Side-chain changes in a minibinder against PulS

The target was the pullulanase secretion protein PulS from Enterobacterales. Its site was a largely helical surface, where leucines, aromatic residues and a proline lay among polar and charged side chains.

Target sequence: MRGLMLLTAVVPLMLVGCQQATTPVTPLTQASQAHQIASLIAGTRYLKNQCAYPGLPADGQIELAAYKAADRRGWQLTSGVAERSEQLYQQLLHDATPQAIQCQEFRQLLQPFITTLPKA

Starting minibinder, 74 residues: MSEFKKLGFDEEEVEFLEEVAKELEKRGIPKEVAKKIIRFFARLFGKDEENYEELVEQILEFYELFEELEKEAQ

Predicted structure:
Amino acid sequence: MRGLMLLTAVVPLMLVGCQQATTPVTPLTQASQAHQIASLIAGTRYLKNQCAYPGLPADGQIELAAYKAADRRGWQLTSGVAERSEQLYQQLLHDATPQAIQCQEFRQLLQPFITTLPKA
Amino acid sequence: MSEFKKLGFDEEEVEFLEEVAKELEKRGIPKEVAKKIIRFFARLFGKDEENYEELVEQILEFYELFEELEKEAQ
């Protein structure tokens, strides 16, 4: 292996960039952060409304819990997260994936978030 | 890896999602968890995955968010 190529391809070492961080660091934009929170809300609403998942609270409580999760990470969410979550929810309703499959996947995936929700 | 094909993704999209799953597994996310997260985001983003690196990073951040939520729920 050519050392000169390795020097120009010290990408792994340069990925550490400012040193210390061996984990790839790609800061999420506020838009991406908002999208993730909106996705949590939409998926949980889908479980509640389409999958009849028991014990899930009103939509406002789902939103508040998602916003708390963002706050714990230090995310400053842009306005419009609720509107984005409604758009994503409508996308789930019109998705070609069979509802039973979506319900099974979301039930398994969203458990960590669901357990933080107040019980209705 | 026909799981993604059952969701309506074409062969090129399946190959792309499989590469994302490999990267997530390499970074320590269990394979089955990575696949579930990918299926979740693929449905919400549709089939327009414009940026491989951005998708990988969003999924990694989502997984970290869930690890924190699990600690809260204990």

All structures and outcomes described here were computed, and none was measured.

In the starting model, binder helix 3 lay against target S39, L88, L92, F106 and L109. Helix 4 ran from target S32 and Q36 past L40 to P112 and F113, with its glutamates facing target R72 and R73. Each trial mutated the best binder so far, called the parent sequence, and was compared with it.

Trial 1 combined E to D at position 64 with L to R at position 69, and ranked lower. In helix 4 of the parent, E64 formed a salt bridge with target R73, while L69 rested on target P112, F113 and T116. The variant could not be placed reliably. A charge on that mostly nonpolar patch may have been costly, though the shorter acid could also have contributed.

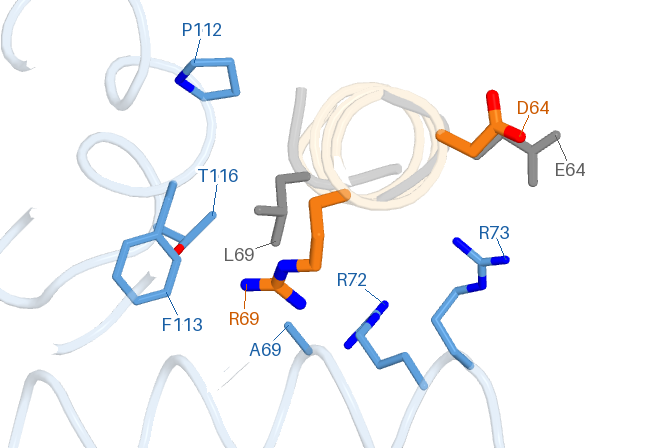
L to R at position 69 and E to D at position 64 near target R73, P112 and F113, with old side chains gray, new ones orange and target residues blue. The close-ups each come from a single predicted structure, whose polar contacts are dashed; only those that persist from model to model count as bonds in the text.

In trial 2, F to I at position 40 was predicted to diminish binding greatly. The ring had projected from helix 3 onto target S39, F106 and L109, and no dependable complex emerged without it. Isoleucine is also hydrophobic, but being smaller and branched near the backbone, it probably could not fill the same space.

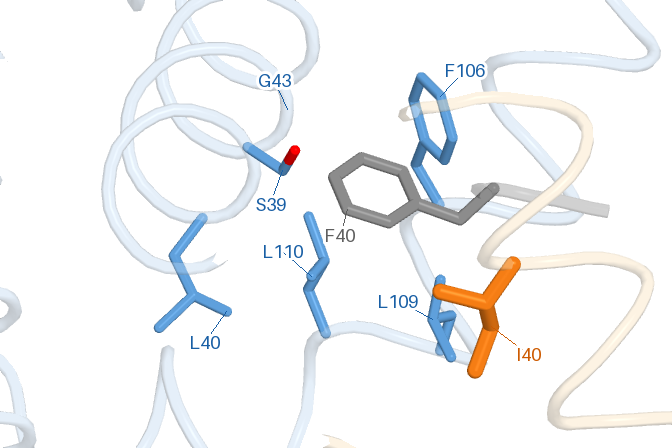
F to I at position 40, beside target S39, F106 and L109.

Trial 3 paired F to L at position 62 with F to A at position 66, giving a much poorer predicted binder. Both helix 4 rings had touched target L40, with F62 also reaching target Q36 and L109, and F66 reaching target L110, P112 and F113. The variant's binding mode was uncertain. Removing so much nonpolar bulk at once may have left the helix poorly seated.

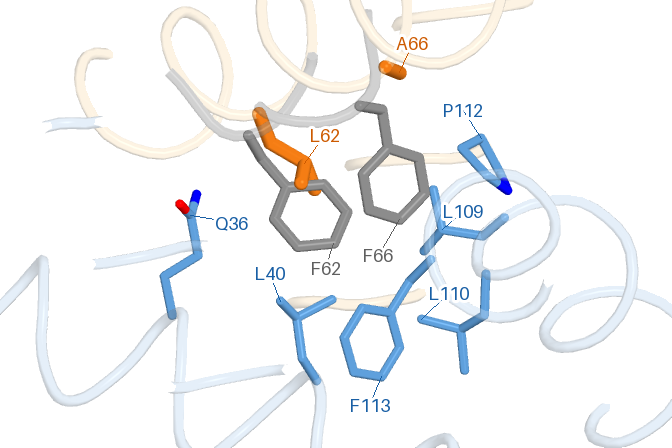
F to L at position 62 and F to A at position 66, with target Q36, L40, L109 and P112.

With F to L at position 40 and E to D at position 57, trial 4 came out behind in the prediction. Binder E57, in helix 4, had hydrogen-bonded to target T26, and the model gave no trustworthy view of the new contacts. Leucine may have been an incomplete substitute for the ring against target F106 and L109, but the two effects were not separated.

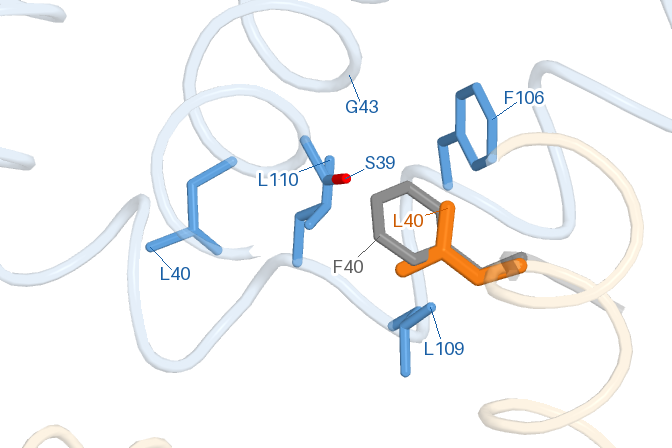
F to L at position 40, facing target S39, F106 and L109.

Trial 5 introduced K to F at position 36, Q to E at position 58, F to L at position 62 and F to A at position 66. It ranked far lower, and the starting design remained the parent sequence. Binder K36 had hydrogen-bonded to target Q108, and binder Q58 had met target S32 and Q36. No clear arrangement was found for the variant. The mutations at 62 and 66 had already sufficed for a large decline, so little could be learned about the other two.

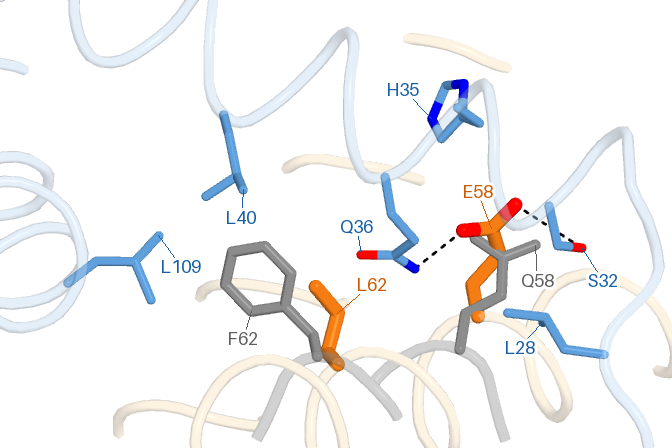
Q to E at position 58 and F to L at position 62, near target S32, Q36 and L40.

Trial 6, E to I at position 49 with F to L at position 66, was predicted to boost binding greatly and became the parent sequence. Loop position 49 had no persistent contact with PulS before or after. Binder L66 lay on target L109 and P112, giving up the ring's contacts with L40, L110 and F113. Nearby, binder E61 gained a hydrogen bond to target Q36 and binder L65 reached target W75. Binder Q58 lost its backbone hydrogen bond with target Q36, and binder F62 left target L109. The smaller leucine may have let helix 4 settle differently, although an indirect effect of the loop mutation could not be excluded.

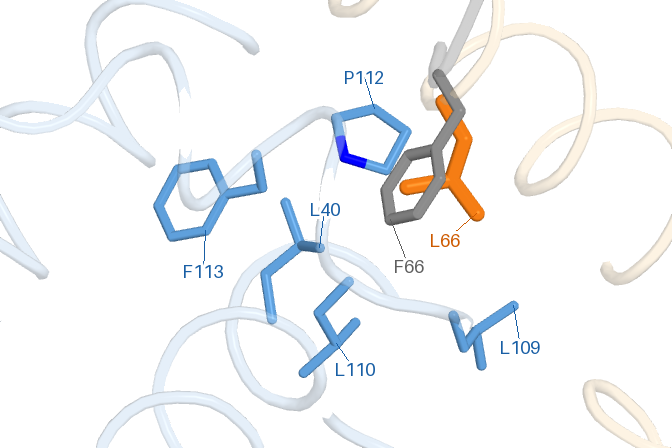
F to L at position 66, among target L40, L109, P112 and F113.

Q to M at position 58 made the design in trial 7 more likely to bind, by the model, and was carried forward. In the parent, this helix 4 glutamine touched target S32 and hydrogen-bonded to H35. Methionine lay along target S32 and Q36, and binder E61 gained a hydrogen bond to target Q33. Polar residues also offer carbon surfaces, and a flexible nonpolar chain against them apparently outweighed the lost bond.

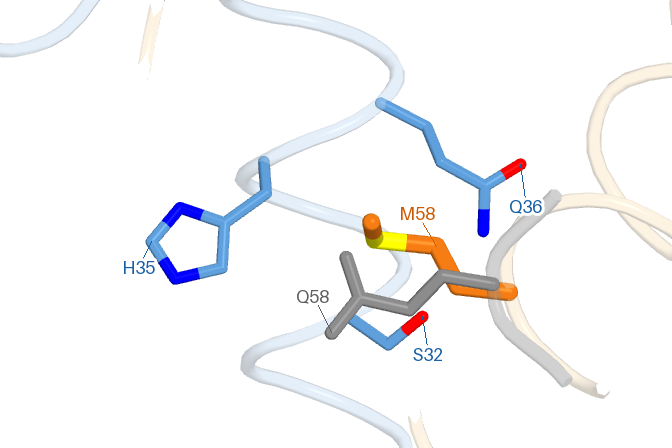
Q to M at position 58, beside target S32, H35 and Q36.

Trial 8 applied F to L at position 62 and L to A at position 66, and came out far behind in the prediction. Binder F62 had engaged target Q36 and L40, while binder L66 covered target L109 and P112. Once more, leucine and alanine at these positions yielded no credible complex, suggesting that the intervening gains could not offset the lost bulk.

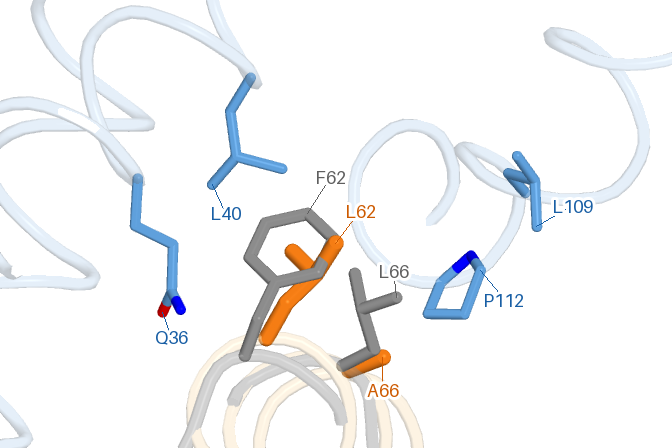
F to L at position 62 and L to A at position 66, with target Q36, L40, L109 and P112.

In trial 9, L to M at position 69 left predicted binding essentially unchanged and was not retained. Methionine met the same target residues, P112, F113 and T116, and binder L65 picked up target A69. The patch seemed to accept either nonpolar side chain.

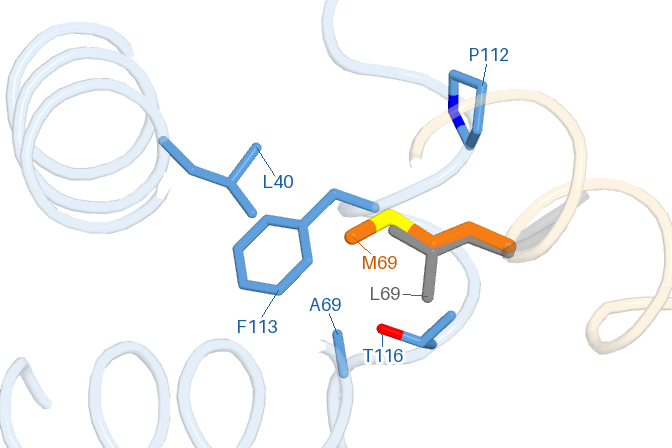
L to M at position 69, near target P112, F113 and T116.

Trial 10, L to A at position 24, ranked about level with the parent sequence, which stayed in place. Neither residue at this helix 2 position made lasting contact with PulS, consistent with the lack of effect.

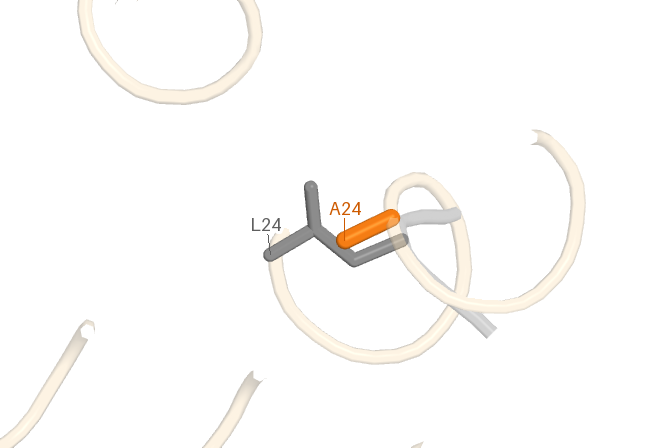
L to A at position 24, with no target residue close enough to be shown.

Trial 11 brought together L to F at position 17, D to E at position 48, E to Y at position 54 and L to M at position 69. The result was a better predicted binder and the new parent sequence. Position 17, in helix 2, stayed off the interface. In the loop, the longer E48 formed a salt bridge with target R84, where aspartate had found no steady partner. In helix 4, Y54 kept the glutamate's contact with target L28, leaned on target S32, and hydrogen-bonded to that serine's backbone and to target H35. Binder M69 touched target P112 and F113 but not T116. Since that methionine had been neutral alone, Y54 and E48 were plausible sources of the gain, though neither was tested separately.

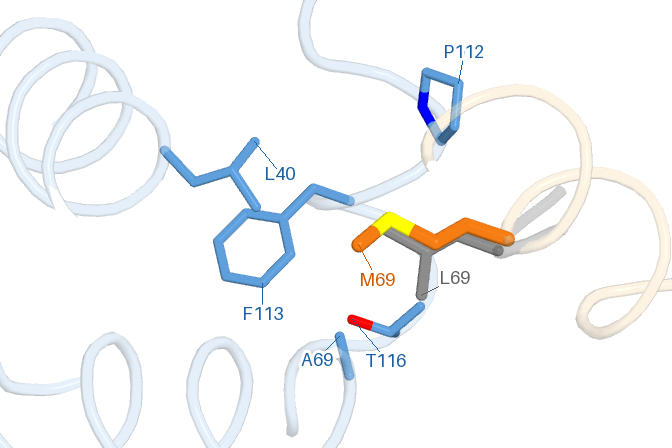
L to M at position 69, shown with target L40, P112, F113 and T116.

With F to P at position 40 and E to D at position 70, trial 12 was much less likely to bind, by the model. Binder D70 preserved the contact with target P112. Proline touched target E105, F106 and L109, but not S39 or L110, which the ring had reached. Other helix 3 contacts shifted: binder R43 traded its salt bridge with target E105 for links to D95 and T97, binder K36 lost target Q108, and binder F41 lost target S39. Proline lacks a backbone amide hydrogen, so it may have distorted the helix as well as covering less surface.

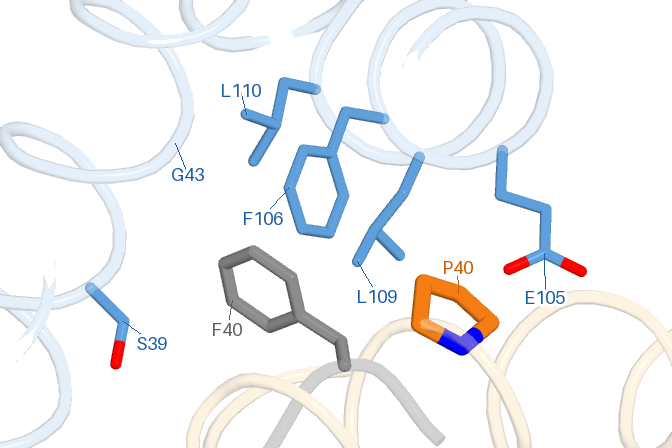
F to P at position 40, near target S39, E105, F106 and L109.

Trial 13 combined K to G at position 6 with L to M at position 65, made no appreciable difference to the prediction, and was set aside. Position 6, in helix 1, had no regular target partner. In helix 4, M65 added target L40 to the leucine's contacts with R73 and W75, while binder I37 lost touch with target L109.

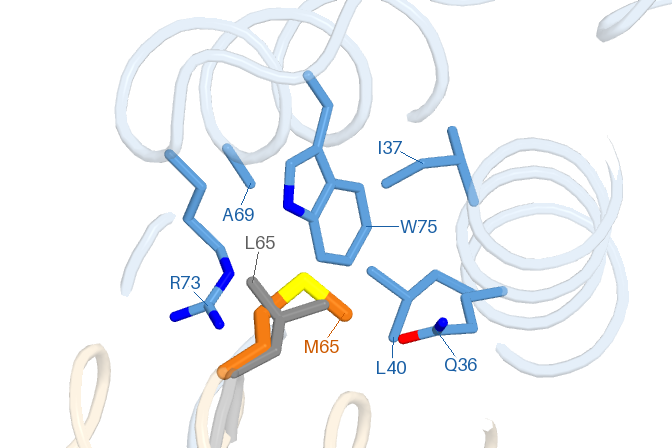
L to M at position 65, among target L40, R73 and W75.

K to L at position 36, in trial 14, ranked about the same and was not kept. The lysine's hydrogen bond to target Q108 gave way to packing against target E105, Q108 and L109. At this point on helix 3, the two kinds of interaction appeared to be worth about as much.

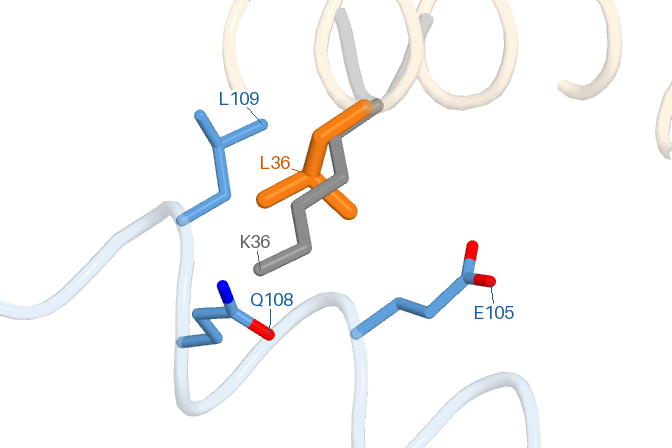
K to L at position 36, beside target E105, Q108 and L109.

Trial 15 introduced K to A at position 5 and A to N at position 73, and came out roughly even in the prediction, leaving the parent sequence unchanged. Position 5, in helix 1, lay outside the interface. Near the end of helix 4, A73 had only grazed target T115, whereas asparagine hydrogen-bonded to it and to the backbone of target P112. Binder E70 meanwhile lost its contact with that proline.

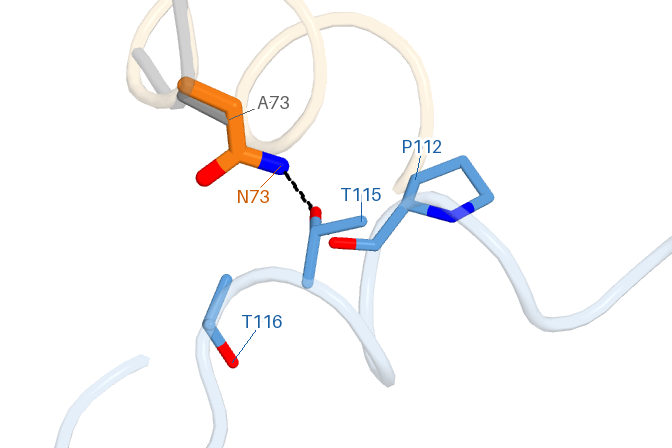
A to N at position 73, near target P112, T115 and T116.

Trial 16 made A to N at position 73 alone, with no real change in predicted binding, and was not adopted. Asparagine bonded to the backbone of target P112 and rested on T115. Binder E61 gained packing against target Q33, and binder I37 parted from target L109. A hydrogen bond at a helix end may do little more than replace one with water.

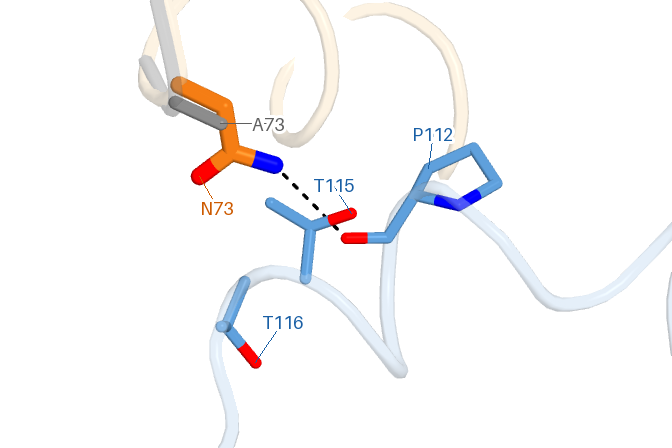
A to N at position 73, with target P112, T115 and T116 alongside.

In trial 17, F to V at position 40 with L to I at position 44 was predicted to diminish binding. Valine retained target F106 and L109 but fell short of S39 and L110, and binder F41 also lost target S39. Binder I44, further along helix 3, kept the leucine's contacts with target S39, L88 and L92 and added F106. The missing ring was therefore the likelier cause, although the mutations were not separated.

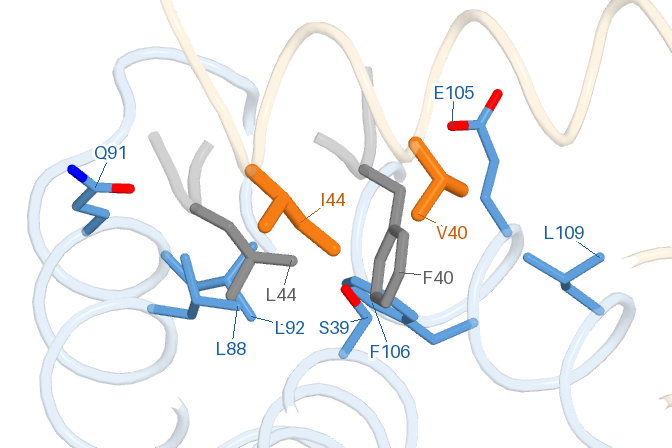
F to V at position 40 and L to I at position 44, with target S39, L88, L92, F106 and L109.

Trial 18, L to M at position 65 alone, gave a comparable predicted binder and did not replace the parent sequence. Methionine again reached target L40 while keeping R73 and W75. The contacts did not explain why the added packing brought no benefit.

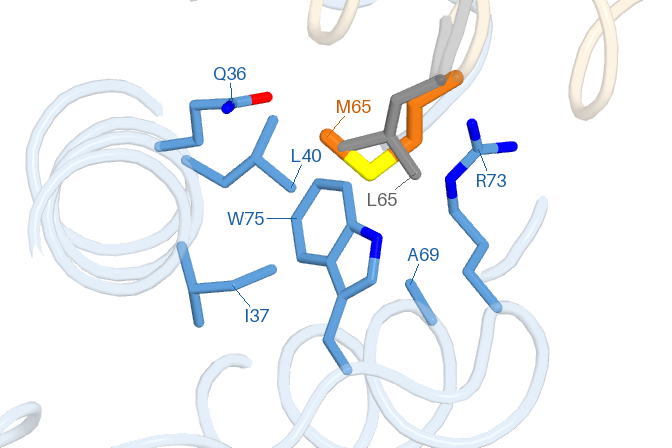
L to M at position 65, beside target L40, R73 and W75.

The best design overall was that of trial 11, which ranked far higher than the start and had a confidently modelled interface. It differed from the start in carrying F17, E48, I49, Y54, M58, L66 and M69.

Final sequence: MSEFKKLGFDEEEVEFFEEVAKELEKRGIPKEVAKKIIRFFARLFGKEIENYEYLVEMILEFYELLEEMEKEAQ

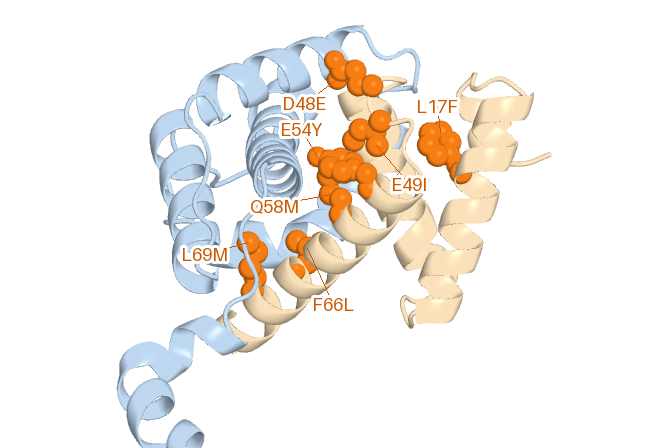
The whole final complex, with PulS pale blue, the binder pale orange and side chains that differ from the start as orange spheres.

Taken together, the predictions favored a nonpolar face shared between binder helices 3 and 4. On helix 3, they favored phenylalanine at position 40 against target S39, F106, L109 and L110, accompanied by binder L44 on target L88 and L92. On helix 4, they favored methionine at 58 along target S32 and Q36, with phenylalanine at 62 and leucine at 66, the last supported only in combination with binder I49. Either leucine or methionine served at 65 and 69. Around this face, the preferred design placed Y54 at target S32 and H35, E61 at target Q33 and Q36, glutamates opposite target R72, R73 and R84, and arginines opposite target E105, though their individual contributions were not established. Extra contacts from binder positions 36, 65 and 73 brought no predicted advantage. The predictions argued against replacing the ring at 40 with a smaller aliphatic residue or proline, against shrinking 62 and 66 together, and against arginine at 69 combined with a shorter acid at 64.